Q: The target is molybdenum cofactor biosynthesis protein D from Deferribacter, possibly just one domain of it, and the binder is a nanobody.

Target: MIKVKAFADLTKYISKDGKFETFFDNQGKSVRVKDIVDFYNIPLNDIKIILVNGKDASLETEVNDNDTVTFFSPVGGG

Starting nanobody: QVQLVESGGGLVQAGDSLRLSCAASGRTSSLSGMAWFRQAPGKEREFVAAISFSLELTYYADSVRGRFTISKDNAKNTVNLRMNSLKSEDTAIYYCAATTGFRYGGPYPAESYDYWGQGTQVTVSS

Predicted complex (target, then binder):
């Protein structure tokens, strides 16, 4: 399982109940961040920062079982 | 809009196999995956199987794992459910469902699915 976190306006893509994290069942396979984005259908324009295990990452970054992926929306100027 | 049409249901004997098909039409390019749910008389609708389109990962309820196989025909926007070794407990209306994203905790909750078919009856006699 891969833990997926999403904050601010991105939370709605991974959760209906307001939780900031969910578990993606990757069936034990390695995937890329972009595969996770596609699974939840998170709009790319809404993603500002991607972390894998707390480190800067990109759509091409490999994600392994038991990793954590975190998505942040653009920081609203407001 | 997406329309889903199930086919392949019927009456069979325990131990038999059936193949259900679900054809998707309309604005299908936005779909991220499809699934089968079922509802037996007097019970809640329950998850059976799902397939994600981008990863082609398949997901199964424990009660059907090893007996049922979900697959996608990419050329036809059709998802199939091959049901082997059918039991009387498999008797239900089988519903096809489709989603634009598995946003409610993955493929298992019915709330993850935006579009639903009308259902096809599967009856397994002993």
């Amino acid at each position: 399982m891969i833990k997926v976190k999403a904050f601010a306006d991105l939370t709605k893509y991974i959760s209906k109940d307001g939780k900031f994290e969910t578990f993606f069942d990757n069936q034990g396979k390695s995937v890329r961040v972009k595969d996770i984005v596609d699974f939840y259908n998170i709009p790319l324009n809404d993603i500002k920062i991607i972390l894998v295990n707390g480190k800067d990452a990109s759509l091409e970054t490999e994600v392994n079982d038991n990793d954590t992926v975190t998505f942040f929306s653009p920081v609203g100027g407001g | 809009q997406v329309q889903l049409v199930e086919s392949g249901g019927g009456l069979v004997q325990a131990g038999d196999s059936l193949r259900l098909s679900c054809a998707a039409s309309g604005r299908t390019s936005s779909l991220s995956g499809m699934a089968w749910f079922r509802q037996a008389p007097g019970k809640e609708r329950e998850f059976v199987a799902a397939i994600s389109f981008s990863l082609e990962l398949t997901y199964y309820a424990d009660s059907v794992r090893g007996r049922f196989t979900i697959s996608k025909d990419n050329a036809k926007n059709t998802v199939n459910l091959r049901m082997n070794s059918l039991k009387s407990e498999d008797t239900a209306i089988y519903y096809c469902a489709a989603t634009t994203g598995f946003r409610y905790g993955g493929p298992y909750p019915a709330e993850s699915y935006d579009y639903w078919g009308q259902g096809t009856q599967v009856t397994v006699s002993s």

Where is the site?

A: It covers the target's helical Asp35, Asp38 and Phe39, neighboring Asn41, the stretch from Phe24 to Val31, and a patch around Lys16. Numbering is sequential along each chain, not by an antibody scheme. All structures and outcomes here are predictions, with no affinity measurements behind them.

Q: The first trial changes the binder's serine 30 to glutamine in CDR1, with glycine 101 to methionine and glutamate 111 to tryptophan in CDR3. What happens?

A: The originals only graze the target: Ser30 at Asn41, Gly101 at Phe39 through Asn41, and Glu111 at Lys16. Computed binding goes down sharply, and no reliable pose emerges. Added bulk may be responsible, but no single change can be blamed.

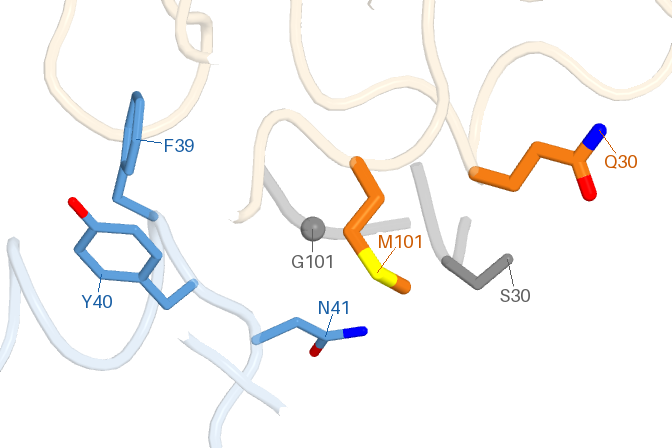
Glycine 101 to methionine and serine 30 to glutamine near target Phe39, Tyr40 and Asn41, with old side chains gray, new ones orange and target residues blue. Here and below, any dashes link polar atoms that lie close in one sampled model; the description keeps to bonds found in a majority of the models.

Q: What about threonine 100 to leucine in CDR3?

A: Thr100 hydrogen-bonds through its backbone to the target's Asn41. The change is predicted to be neutral. Leucine keeps that bond, which needs no particular side chain.

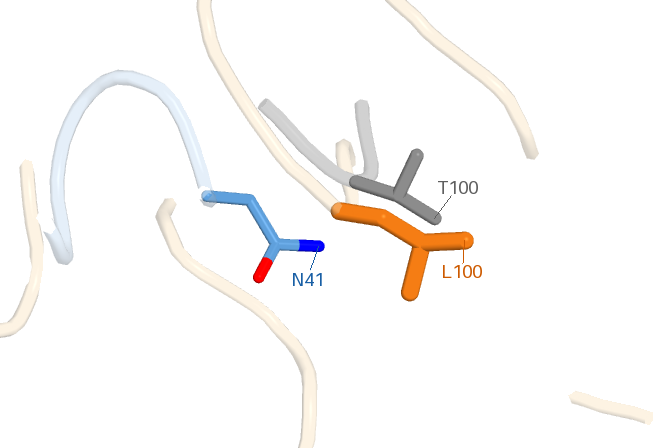
Threonine 100 to leucine beside target Asn41.

Q: And leucine 55 to glutamine in CDR2?

A: Leu55 rests against the target's Phe24 and Asp35. Glutamine is predicted to destabilize the complex severely, leaving the pose uncertain. A polar amide probably suits this partly hydrophobic spot poorly.

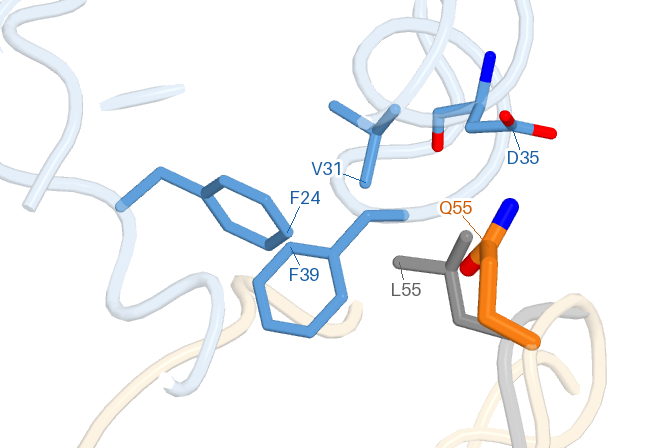
Leucine 55 to glutamine, overlaid on the baseline pose, with target Phe24, Val31, Asp35 and Phe39.

Q: How does serine 32 to arginine in CDR1 fare?

A: Ser32 brushes the target's Asp38, Phe39 and Asn41. Computed binding goes up, making this the baseline. Arginine forms a salt bridge with Asp38 and hydrogen-bonds to its backbone and to Asn41, while the binder's Ser54 also bonds to Asp38. Length and positive charge likely let it engage groups serine hardly reaches.

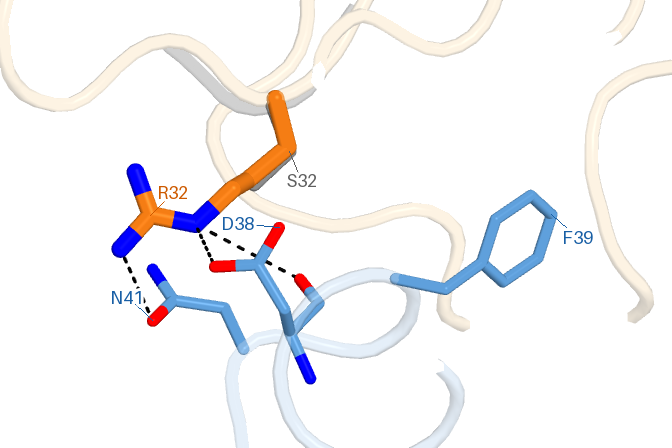
Serine 32 to arginine with target Asp38, Phe39 and Asn41.

Q: Next come serine 52 to alanine and tyrosine 59 to arginine in CDR2, plus tyrosine 104 to phenylalanine in CDR3.

A: On the target, Ser52 touches Phe39, Tyr104 touches Lys16, and Tyr59 lies against Asp25 and Gln27, hydrogen-bonding to the Asp25 backbone. The variant ranks lower. Ala52 and Phe104 keep their partners, but Arg59 trades tyrosine's contacts for a salt bridge with Asp25, and Ser54 loses its bond. That trade may be costly, though this trial cannot isolate it.

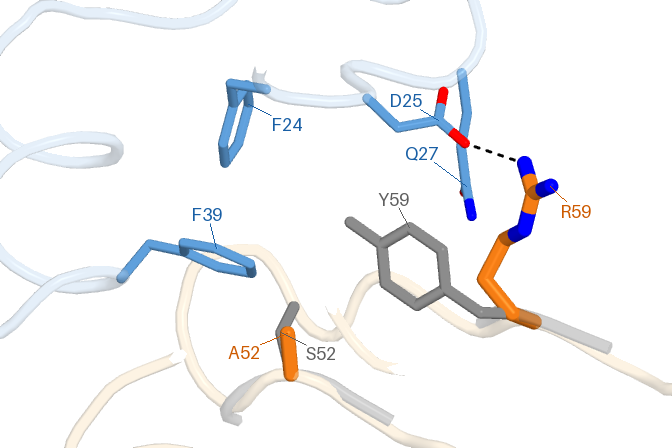
Tyrosine 59 to arginine and serine 52 to alanine near target Asp25, Gln27 and Phe39.

Q: What does serine 52 to phenylalanine do?

A: Ser52 offers the target's Phe39 only a small surface. The change is predicted to strengthen binding and is carried forward. The ring contacts both Asp38 and Phe39, plausibly burying more of the helix face.

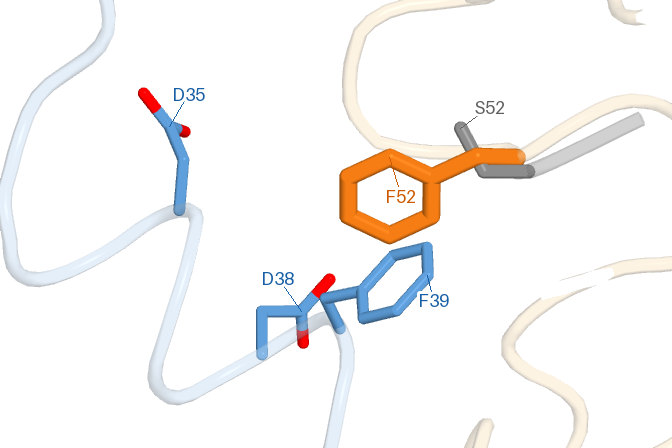
Serine 52 to phenylalanine with target Asp35, Asp38 and Phe39.

Q: And glycine 101 to asparagine alone?

A: Gly101 skims the target's Phe39, Tyr40 and Asn41. Computed binding holds steady, so the baseline stays. Asparagine remains just as peripheral, and new contacts elsewhere, from binder Ser54 to Asp35 and binder Arg103 to Tyr40, bring no evident gain.

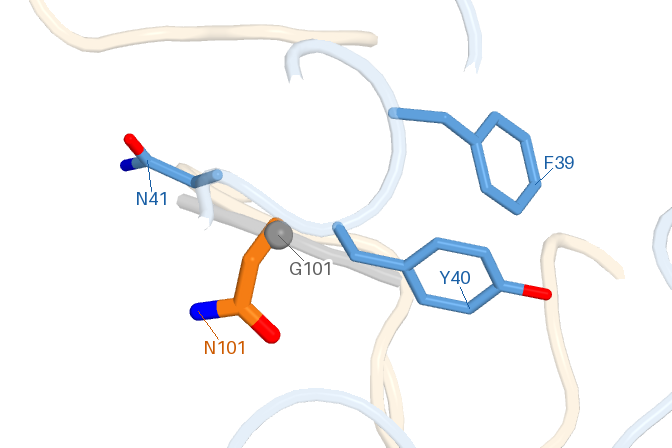
Glycine 101 to asparagine near target Phe39, Tyr40 and Asn41.

Q: What about tyrosine 104 to phenylalanine by itself?

A: Tyr104 lies against the target's Ser15 and Lys16. The variant ranks about level with the baseline. Phenylalanine retains only the Lys16 contact, suggesting the hydroxyl is dispensable.

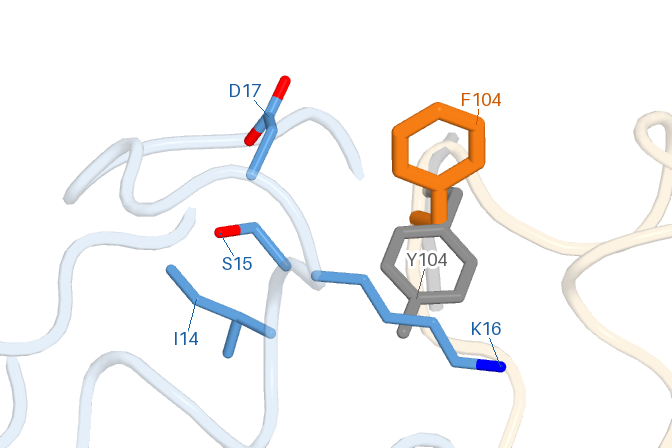
Tyrosine 104 to phenylalanine beside target Ser15 and Lys16.

Q: Suppose CDR3 takes threonine 100 to isoleucine, glycine 105 to tyrosine and proline 107 to methionine.

A: Thr100 has its backbone bond to Asn41, while Gly105 and Pro107 lightly touch the target's Thr22 and Phe39, respectively. The combination is predicted to be deleterious. Ile100 keeps the bond, Tyr105 grazes Thr22 and Phe23, and Met107 settles against Phe39. These contacts don't explain the loss; an altered loop shape might.

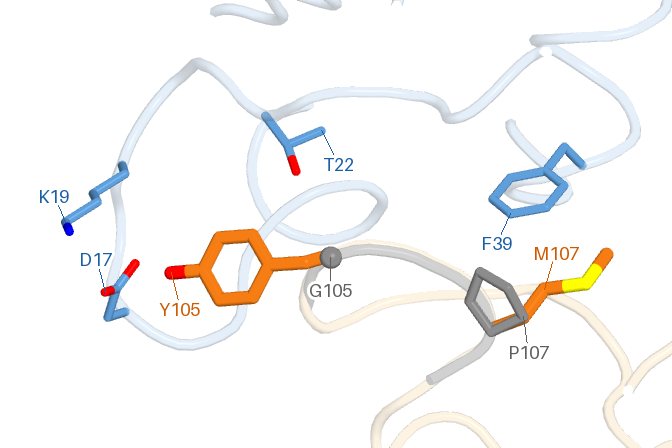
Glycine 105 to tyrosine and proline 107 to methionine near target Thr22 and Phe39.

Q: How about phenylalanine 52 to arginine?

A: Phe52 covers the target's Asp38 and Phe39. Arginine is predicted to weaken binding drastically, with no dependable pose. Despite the acids nearby, burying a charge against Phe39 is probably unfavorable.

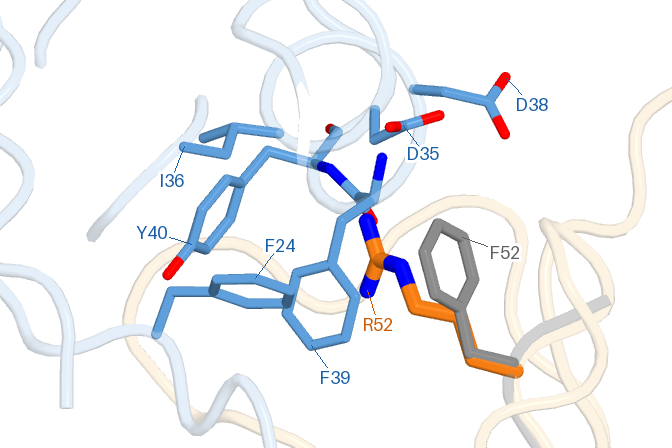
Phenylalanine 52 to arginine, overlaid on the baseline pose, with target Phe24, Asp35, Asp38 and Phe39.

Q: And tyrosine 104 to glutamine?

A: Tyr104 still meets the target's Ser15 and Lys16. The change is predicted to be neutral and is not kept. Glutamine contacts Lys16 and hydrogen-bonds to its backbone, so a ring seems optional here.

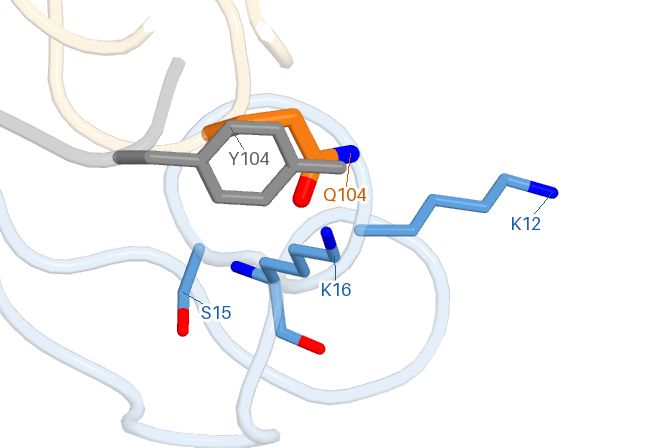
Tyrosine 104 to glutamine beside target Ser15 and Lys16.

Q: What follows from leucine 55 to tyrosine?

A: In this baseline, Leu55 sits against the target's Val31 and Asp35. Computed binding goes down, even though tyrosine keeps both contacts and adds a hydrogen bond to the target's Ser30 backbone. Considering glutamine too, the spot seems to prefer a compact, nonpolar side chain.

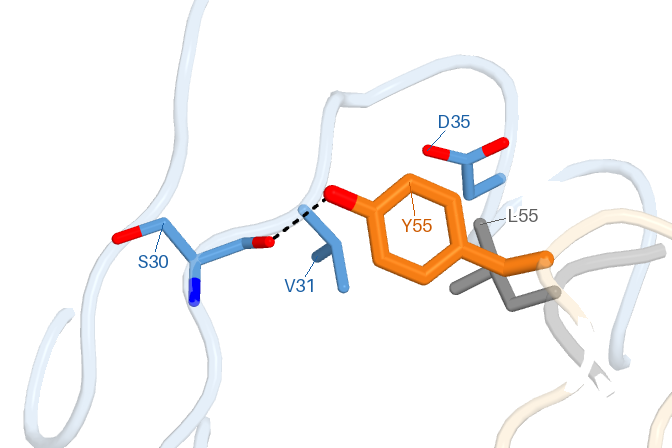
Leucine 55 to tyrosine with target Ser30, Val31 and Asp35.

Q: What about serine 54 to arginine in CDR2?

A: Ser54 now only brushes the target's Asp35 and Asp38. Arginine is predicted to stabilize the complex and joins the baseline. It forms salt bridges with both aspartates, which apparently outweigh repulsion from the target's nearby Lys34.

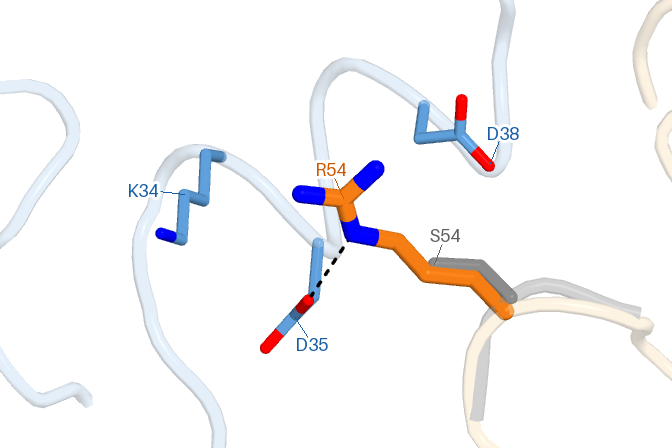
Serine 54 to arginine with target Lys34, Asp35 and Asp38.

Q: And tyrosine 59 to serine?

A: Tyr59 lies along the target's Asp25 and Gln27, bonding to the Asp25 backbone. The variant ranks far lower. Serine makes no lasting contact, and the binder's Arg32 loses its hydrogen bonds to Asp38 and Asn41. A new salt bridge from binder Glu111 to Lys16 fails to compensate. Tyrosine probably helps hold the whole binder in position.

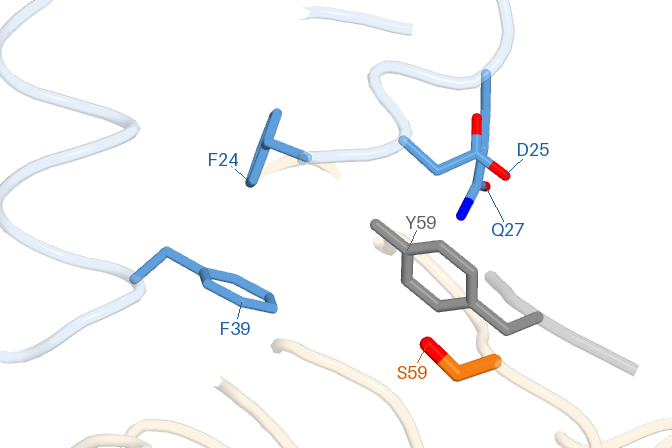
Tyrosine 59 to serine near target Asp25 and Gln27.

Q: How does phenylalanine 52 to methionine compare?

A: Phe52 leans on the target's Asp38 and Phe39. Methionine is predicted to weaken binding. It keeps Phe39 and reaches Phe24 but loses Asp38, suggesting that a flat, rigid ring fits better than a flexible hydrophobic chain.

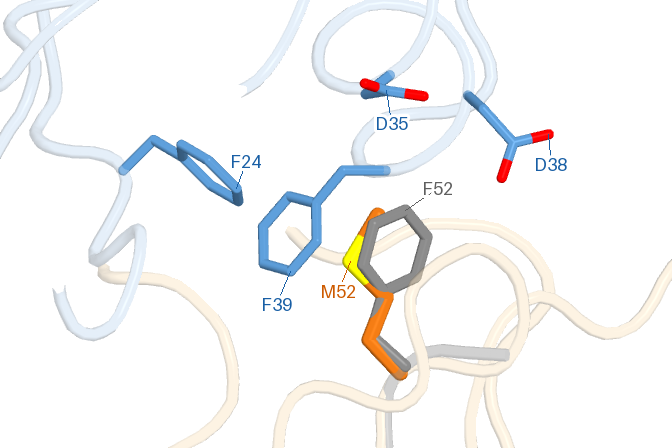
Phenylalanine 52 to methionine with target Phe24, Asp38 and Phe39.

Q: Now take leucine 57 to methionine in CDR2, with threonine 100 to leucine and proline 107 to tyrosine.

A: Leu57 contacts the target's Asn26, Gln27 and Lys29, Thr100 bonds to Asn41, and Pro107 grazes Phe39. Computed binding goes up, and all three enter the baseline. Met57 keeps Asn26 and Lys29, Leu100 keeps the backbone bond, Tyr107 skims Asp25 and Phe39, and the binder's Phe52 gains Phe24. Leu100 alone was neutral earlier, hinting at the other changes, but neither is isolated.

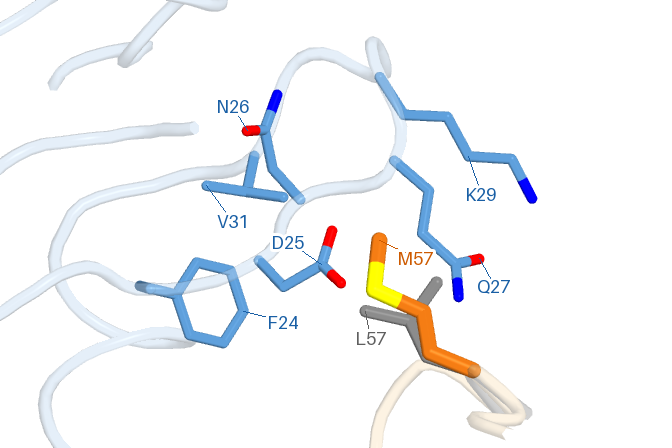
Leucine 57 to methionine near target Asn26, Gln27 and Lys29.

Q: And leucine 100 to isoleucine?

A: Leu100 meets the target's Asn41 through its backbone. Computed binding is essentially unchanged, so leucine stays. The bond persists, and the binder's Phe52 loses its Phe24 contact at no evident cost.

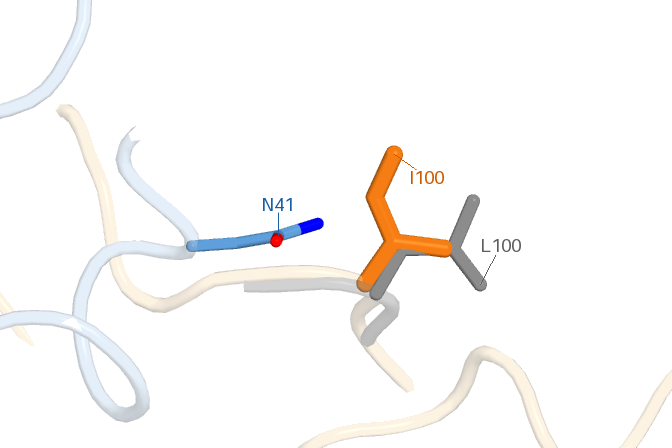
Leucine 100 to isoleucine beside target Asn41.

Q: Which design ranks highest overall?

A: The one carrying Arg32, Phe52, Arg54, Met57, Leu100 and Tyr107. It ranks far higher than the start, with a confidently predicted interface.

Final nanobody: QVQLVESGGGLVQAGDSLRLSCAASGRTSSLRGMAWFRQAPGKEREFVAAIFFRLEMTYYADSVRGRFTISKDNAKNTVNLRMNSLKSEDTAIYYCAATLGFRYGGYYPAESYDYWGQGTQVTVSS

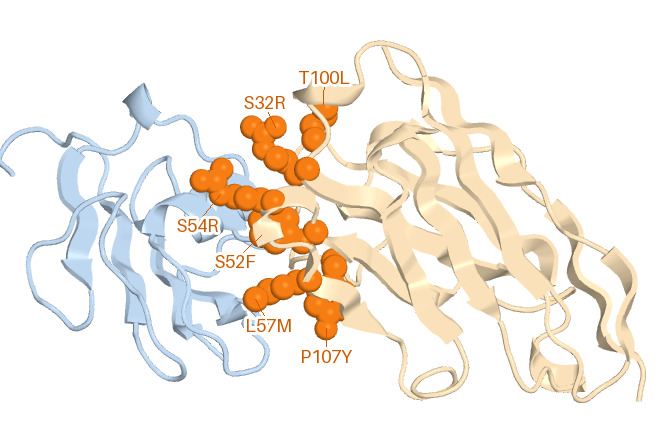
The final complex, with the target pale blue, the binder pale orange and side chains that differ from the start as orange spheres.

Q: What does this target want from a binder?

A: The predictions favor long, positive side chains facing its acidic helix: in the final design, Arg32 pairs with Asp38 and Arg54 with Asp35. They also favor an aromatic ring at binder position 52 against Phe39, leucine at 55 against Val31, and tyrosine at 59 along Asp25 and Gln27.

CDR3 adds backbone hydrogen bonds from Leu100 to Asn41 and from Phe102 to Phe39, while Arg103 contacts Tyr13 and Tyr40. Binder positions 100 and 104 tolerate the substitutions tried singly.

The predictions argue against charge or a flexible chain at 52, polar or bulky replacements at 55, and shrinking 59. An added hydrogen bond or salt bridge is no guarantee of better computed binding, especially when it displaces good packing.